Target, ribonuclease VapC: MIYLDSAAVIKMLRREEETPDLIAWLNDHGGVPLVSSVLVEVEVPRALRRAAPQALVGVPAVLGRLYRVEIDAGVRAAAGAYAEPLLRSLHAIHLATAETLARQAGGDFVAFVTYDRRLLEAAKAAGLAVASPGMN

Starting nanobody: QVQLQESGGGLVQAGGSLRLSCAASGYTVSKYIHAWYRQAPGKEREFVAAIFRKGLIFYADSVKGRFTISRDNAKNTVYLQMNSLKPEDTAVYYCAANRYSGGKPERYWGQGTQVTVSS

Predicted starting complex, target first:
């Protein structure tokens, strides 16, 4: 599976500098299930409403390509327990969700995809395979 | 040679059931991720369900509670049990097998099987 955070999902909905490289990378992994948190159902339309409202029409189609994981008690507990004080709450939920999935999937977890530098470092520190296609 | 052969599609009335089969040859189903996708006319191919090597299962929201993915290692076959079928479930259903090894995905597709749900 490939885990996408909200920033990665947004790049699929509005063209940003990294969008061509992200799309190419996802196409190279075609047939691999795409997953995220249910948070993207809130974060993605909220962010697009601020920055690119014309892209809102595409949200249902892009989210329909993802399996979206519920924020259960285990995920909430793990997200609250991260020691790093600069890891923000929504990023902690994404990271905890991805760590839970990686443990369950083993070698079938391909990458945690994010473009936030703090979240990327936290994911590496947690031992997740990461990708940020097109990021310098 | 790796091959996937889908079967079990057909015409069914709304509220009915079908079981799709994905018979695998050239590999062992327990060593690959399997997924079902579907494509309705004029739409993009969409995810339906997946079963991972260790038994982790995902469903699309539109089919959760109605569809069940499973595998039978003895028959080397993956199934999609589709219950409470609706006209919007009408599509070509594809089986896919995936494995990620050494930075490159291995991926195989079946040819698809048509499911048509009449009102």
């Amino acid at each position: 599976m490939i885990y996408l955070d909200s920033a990665a999902v947004i790049k699929m909905l509005r063209r940003e500098e990294e969008t061509p490289d992200l799309i190419a990378w996802l196409n190279d992994h075609g047939g691999v299930p795409l997953v995220s948190s249910v948070l993207v159902e809130v974060e993605v339309p909220r962010a697009l409403r601020r920055a690119a409202p014309q892209a809102l029409v595409g949200v249902p189609a892009v989210l329909g390509r993802l399996y979206r994981v519920e924020i259960d008690a285990g995920v909430r507990a793990a997200a609250g327990a991260y020691a790093e004080p600069l890891l923000r709450s929504l990023h902690a939920i994404h990271l905890a969700t991805a760590e839970t999935l990686a443990r369950q999937a083993g070698g079938d977890f391909v990458a945690f995809v994010t473009y936030d530098r703090r979240l990327l470092e936290a994911a590496k520190a947690a031992g997740l395979a990461v990708a940020s296609p097109g990021m310098n | 040679q790796v091959q996937l052969q889908e079967s079990g599609g057909g015409l069914v009335q709304a509220g009915g059931s079908l079981r799709l089969s994905c018979a695998a040859s050239g590999y062992t189903v327990s060593k690959y991720i399997h997924a079902w996708y579907r494509q309705a006319p004029g739409k993009e191919r969409e995810f339906v369900a997946a079963i991972f090597r260790k038994g982790l299962i995902f469903y699309a929201d539109s089919v959760k509670g109605r569809f069940t993915i499973s595998r039978d290692n003895a028959k080397n076959t993956v199934y999609l049990q589709m219950n409470s079928l609706k006209p919007e479930d009408t599509a070509v259903y594809y089986c896919a097998a995936n494995r990620y090894s050494g930075g490159k995905p291995e991926r195989y597709w079946g040819q698809g099987t048509q499911v048509t749900v009449s009102s």

The site combined the target's His29–Pro33 stretch, a largely nonpolar patch (Met1, Val35, Tyr67, Leu101) and a loop carrying Asp108. Numbering is sequential along each chain, not by an antibody scheme, and all mutations were in the binder. None of these binders was made or assayed; structures and binding effects alike were computed.

## Mutant 1: A50M

With A50M, the predicted association with the target improved greatly over the start. In CDR2, methionine lay against target Pro33, as alanine had. Elsewhere, binder Phe47 met target Tyr67 and binder Tyr100 hydrogen-bonded to target His29, while binder Asp61 left both an attractive and a repulsive charge pairing. The benefit may have come from these indirect adjustments. This became the current lead.

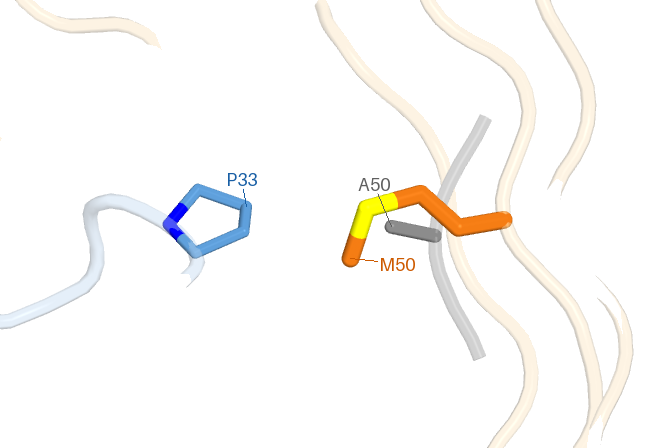
A50M beside target Pro33, with the old side chain gray, the new one orange and the target blue. Here and below, any dashes link polar atoms that lie close in one sampled model; some don't hold up in repeat predictions, and the text doesn't count them.

## Mutant 2: M50A, R53K, K54R

The M50A, R53K, K54R mutant was predicted to bind far worse than the current lead, and could not be placed reliably. Binder Arg53 had held target Asp108 through a salt bridge and a backbone hydrogen bond, whereas binder Lys54 was peripheral. Both swaps preserved charge, but their effects could not be separated from the reversal at position 50.

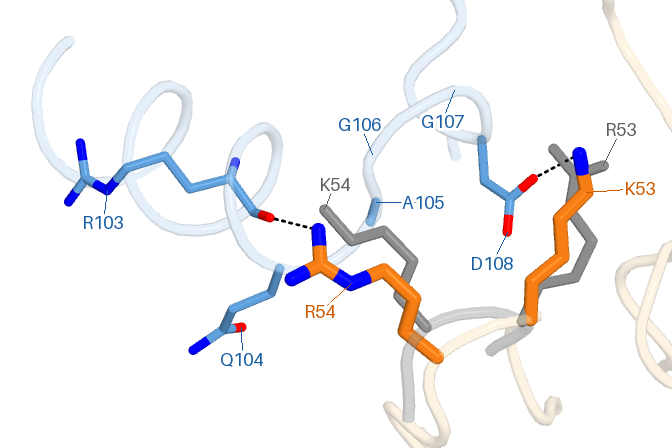
R53K and K54R beside the target stretch from Arg103 to Asp108.

## Mutant 3: F52P, Y59R, Y100H

Together, F52P, Y59R and Y100H sharply lowered predicted affinity, leaving no dependable binding geometry. Binder Phe52 had covered target Met1, Pro33 and Asp108, and binder Tyr100 had engaged target His29, Val32 and Val110. Binder Tyr59 had only grazed the site. Lost aromatic packing or backbone strain from proline could have contributed.

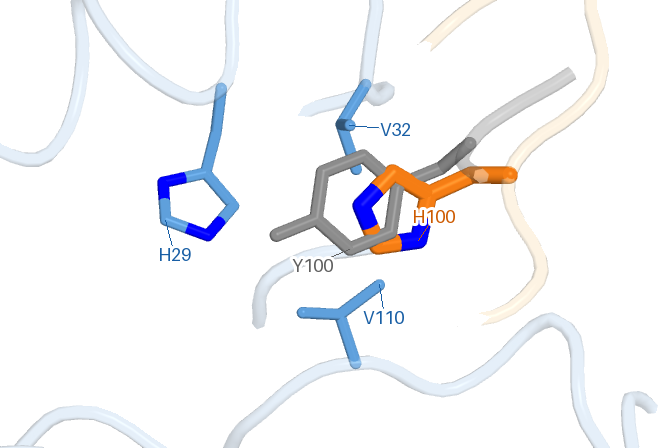
Y100H, overlaid on the earlier pose, with target His29, Val32 and Val110.

## Mutant 4: M50I, L56Q, N98S

M50I, L56Q and N98S versus the current lead: a large predicted advantage to the lead. The mutant's placement was uncertain. The mutations put a branched side chain where methionine had met target Pro33, made the residue against target Gln104 polar, and shortened one near target Gly31. None could be blamed individually.

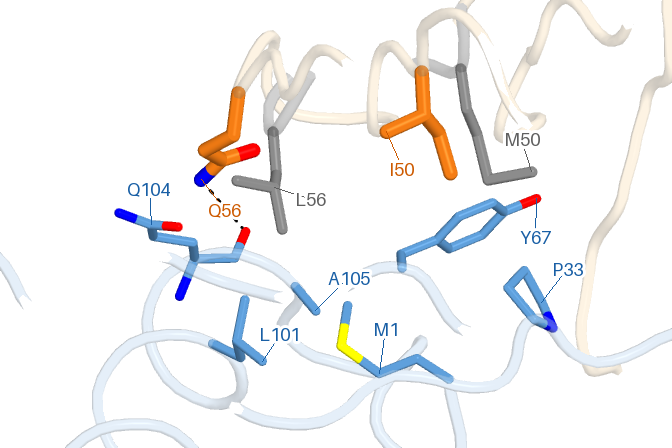
L56Q and M50I with target Met1, Pro33, Tyr67 and Gln104.

## Mutant 5: I33V

With I33V, the modelled association deteriorated severely. This CDR1 residue lost just one carbon and rested against target Asp108 both before and after, so the contacts did not explain the drop.

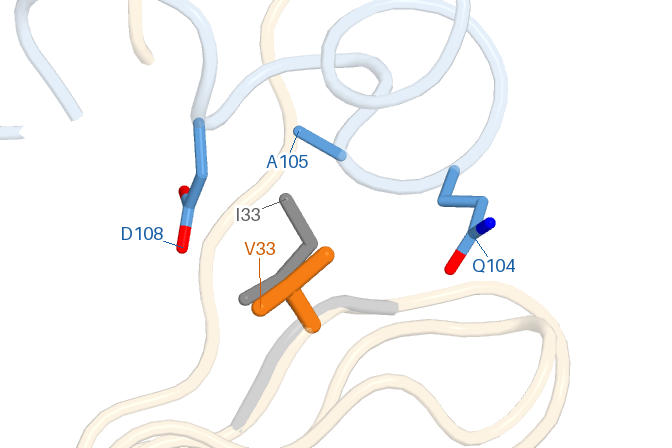
I33V near target Gln104, Ala105 and Asp108, with the old binder overlaid on the new pose.

## Mutant 6: R53F, K54R, L56M

The R53F, K54R, L56M mutant was expected to bind much more weakly, and no trustworthy complex emerged. Phenylalanine could not replace binder Arg53's salt bridge to target Asp108. That was a plausible cause, although the other CDR2 changes, including replacement of the leucine against target Gln104, may also have mattered.

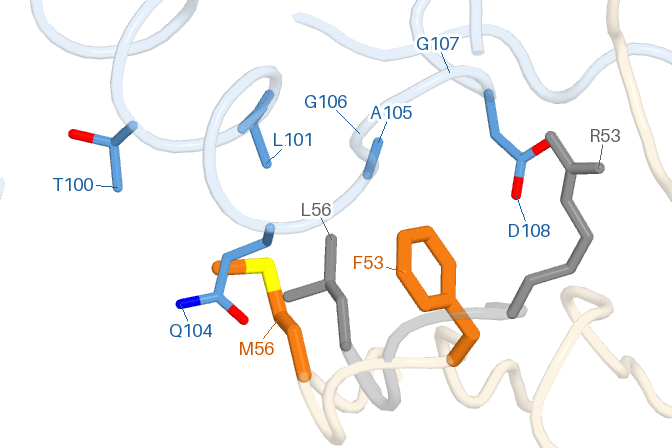
R53F and L56M with target Leu101, Gln104 and Asp108.

## Mutant 7: Y100M

The effect of Y100M was to lower predicted affinity. The CDR3 tyrosine had hydrogen-bonded to target His29 and lain against His29, Val32 and Val110; methionine kept only Val32. Binder Phe47 also lost target Tyr67. A flexible chain apparently covered this surface less well than a broad ring.

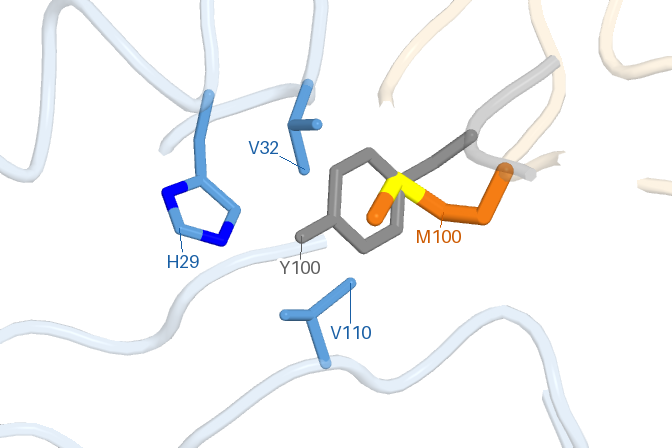
Y100M with target His29, Val32 and Val110.

## Mutant 8: I33Y, M50F, F58G

I33Y, M50F and F58G versus the current lead: computed binding strongly favored the lead. The binder shifted, with its new Tyr33 reaching target Pro33 and its Phe50 reaching target Tyr67. However, binder Phe58 had spanned target Met1, Val35, Tyr67 and Leu101, and glycine merely brushed Tyr67. The added rings probably could not compensate for uncovering that patch.

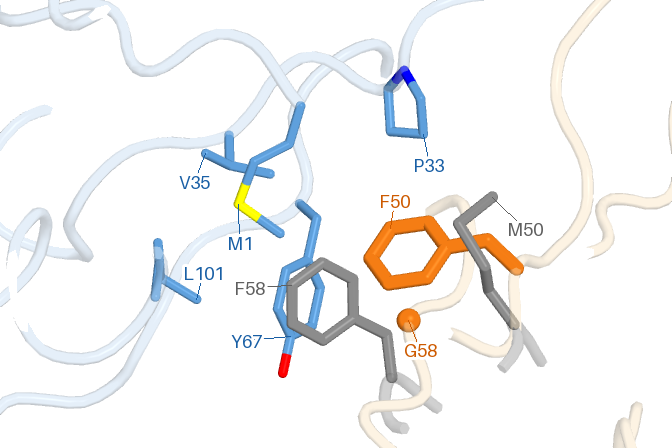
F58G and M50F with target Met1, Pro33, Val35, Tyr67 and Leu101.

## Mutant 9: R53N

With R53N, the predicted association weakened drastically, and the binder had no convincing placement. This mutation isolated binder Arg53. Asparagine, being shorter and neutral, could not form the salt bridge to target Asp108, suggesting that arginine's charge, reach or both were important.

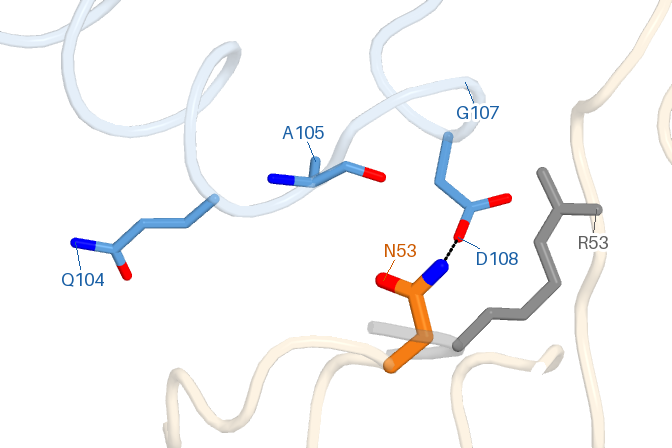
R53N with target Gln104, Ala105, Gly107 and Asp108.

## Mutant 10: L56I, F58M, G103A

The L56I, F58M, G103A mutant bound far worse in the prediction, without a reliable structure to interpret. Binder Leu56 had leaned on target Gln104, and binder Gly103 had scarcely reached target Asp28. Methionine kept position 58 hydrophobic but lacked the ring that had covered the nonpolar patch, one possible source of the loss.

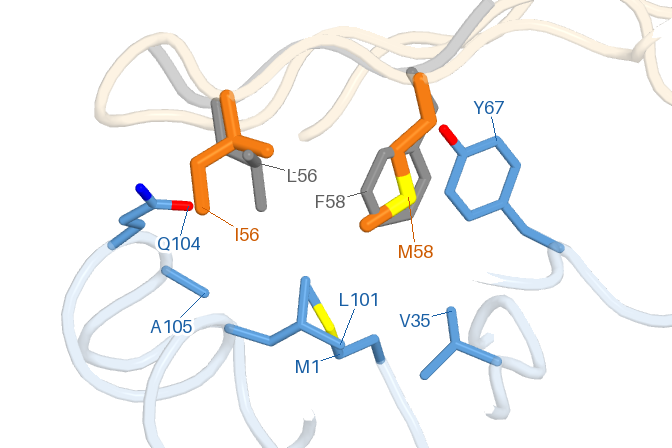
F58M and L56I with target Met1, Val35, Tyr67, Leu101 and Gln104.

## Mutant 11: M50I, F52I, N98D

In combination, M50I, F52I and N98D greatly reduced computed affinity and left the binding mode unresolved. Both isoleucines replaced side chains that had rested on target Pro33, and aspartate added a charge at a position near target Gly31. Poorer shape matching was plausible, but the individual effects were unknown.

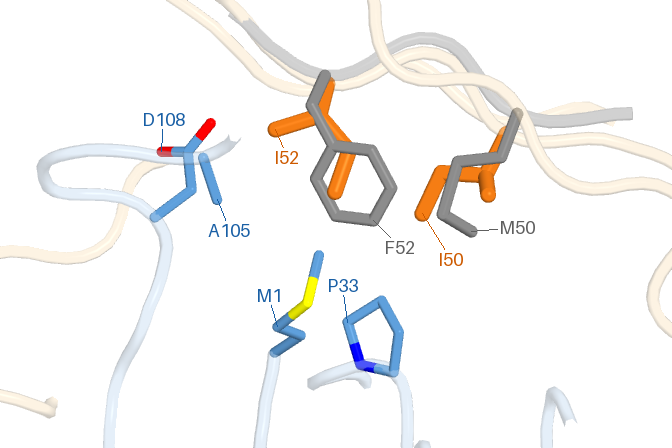
F52I and M50I with target Met1, Pro33, Ala105 and Asp108.

## Mutant 12: K31D, M50A, P105L

K31D, M50A and P105L versus the current lead: predicted advantage to the mutant. In CDR3, Pro105 had touched target Gly30, whereas leucine lay against target His29 and Val32. Binder Ala50 retained target Pro33, and binder position 31 had no consistent contact before or after.

The pose moved: binder Ile33 gained target Pro33, binder Tyr37 hydrogen-bonded to the backbone of target Gly31, and binder Tyr100 left target His29 and Val32. Leucine may have taken over that packing, though no mutant tested it alone. All three mutations were carried forward as the current lead.

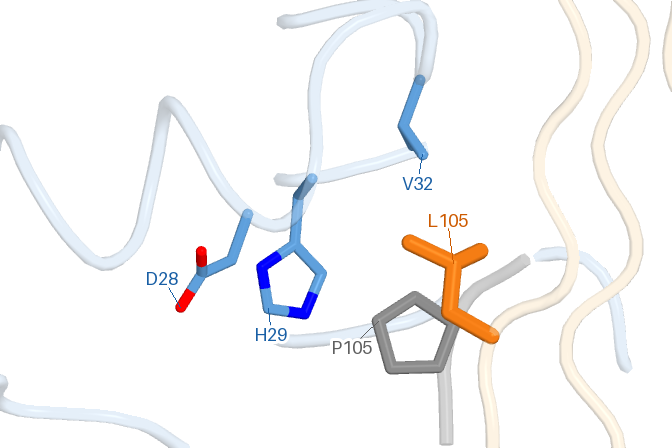
P105L near target Asp28, His29 and Val32, with the old binder overlaid on the new pose.

## Mutant 13: F58H

With F58H, the modelled association fell far below that of the new lead. Of the binder phenylalanine's target partners, Met1, Val35, Tyr67 and Leu101, histidine retained only Tyr67. A smaller, more polar ring seemed poorly suited to this hydrophobic patch.

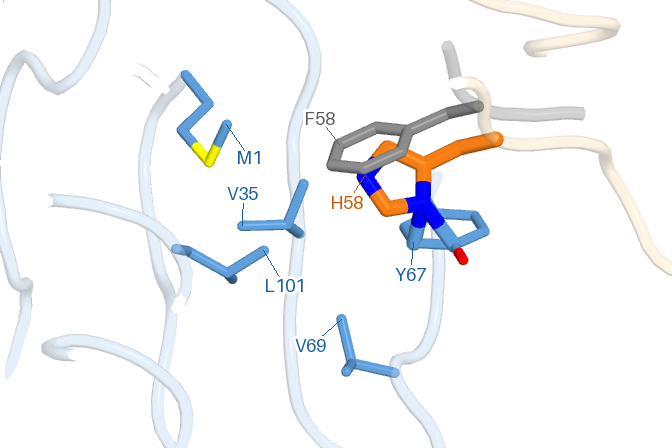
F58H with target Met1, Val35, Tyr67, Val69 and Leu101.

## Mutant 14: Y100V

The Y100V mutant was predicted to bind less well. Binder Tyr100 had still rested on target Val110, which valine hardly reached, presumably because it was too short. A new salt bridge from binder Glu44 to target Arg65 did not make up the difference.

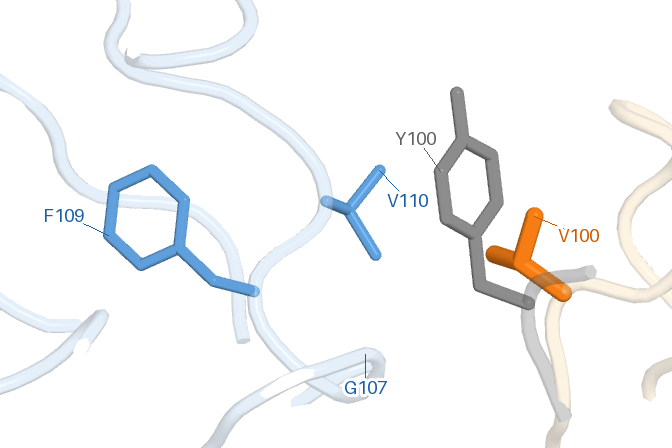
Y100V with target Gly107, Phe109 and Val110.

## Mutant 15: I33V

Applied to this lead, I33V raised predicted affinity, and it was kept. Both side chains touched target Pro33 and Asp108, so the contacts offered no explanation. The same mutation had been very costly in mutant 5; perhaps the shifted pose or the different residue at binder position 50 changed which size fitted.

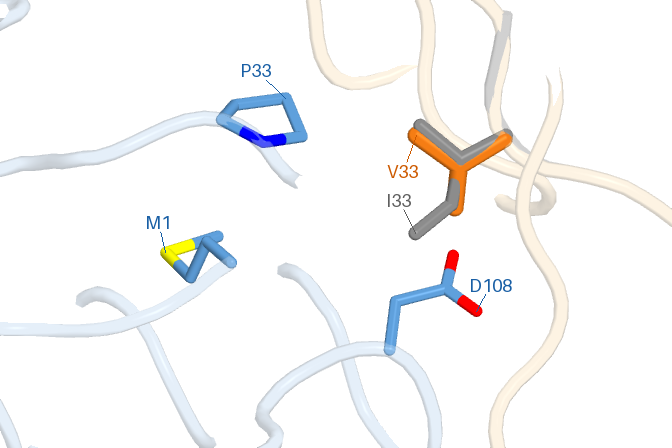
I33V with target Met1, Pro33 and Asp108.

## Mutant 16: K54Q, F58Q, N98L

K54Q, F58Q and N98L versus the current lead: a wide predicted margin for the lead. Binder position 54 stayed peripheral, while binder Gln58 kept only target Tyr67, as histidine had. Binder Leu98 lay against target Gly31 and Val32 but lacked asparagine's hydrogen bond to the Gly31 backbone. Both losses probably contributed.

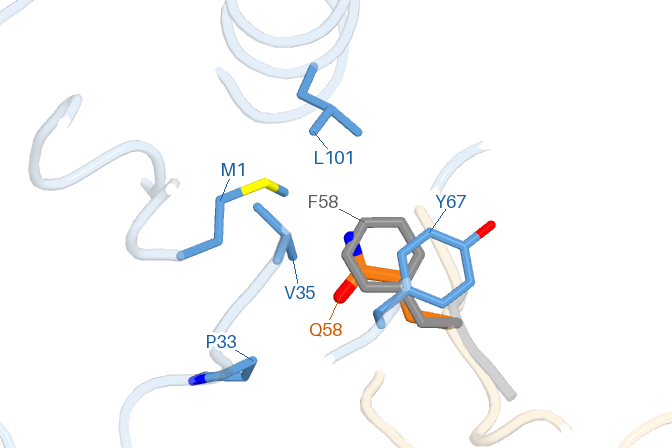
F58Q with target Met1, Pro33, Val35, Tyr67 and Leu101.

## The best design and what the predictions favored

Mutant 15 ranked best overall. It differed from the start by K31D, I33V and P105L, and was predicted to bind far better.

Final nanobody: QVQLQESGGGLVQAGGSLRLSCAASGYTVSDYVHAWYRQAPGKEREFVAAIFRKGLIFYADSVKGRFTISRDNAKNTVYLQMNSLKPEDTAVYYCAANRYSGGKLERYWGQGTQVTVSS

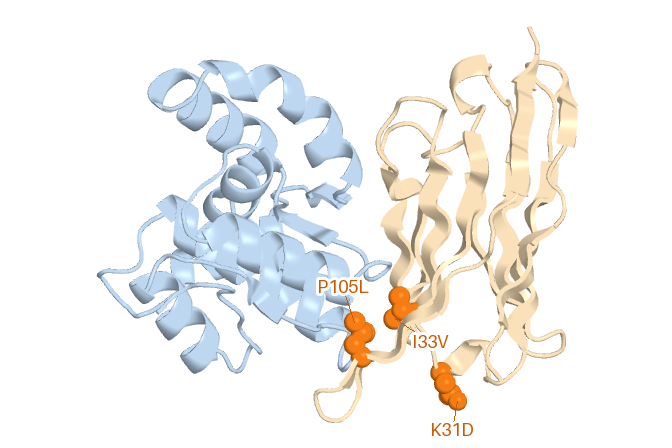
The final complex, with the target pale blue, the binder pale orange and side chains differing from the start as orange spheres.

The clearest predicted preferences were in CDR2: a large, nonpolar ring at position 58 over target Met1, Val35, Tyr67 and Leu101, and arginine at 53 against target Asp108. In CDR3, tyrosine at 100 outperformed methionine and valine. Binder Phe52 on target Met1 and Pro33, Leu56 on target Gln104, Asn98 bonding to target Gly31, and Leu105 on target His29 and Val32 also belonged to the favored interface, although they were varied only in combinations. Beside target Pro33, the best design used small hydrophobic residues, binder Val33 and Ala50, but the preferred size there appeared to depend on context.

The predictions argued against shrinking position 58 or making it polar, neutralizing position 53, removing the ring at 100, and assuming that a mutation's effect would carry over to a different lead.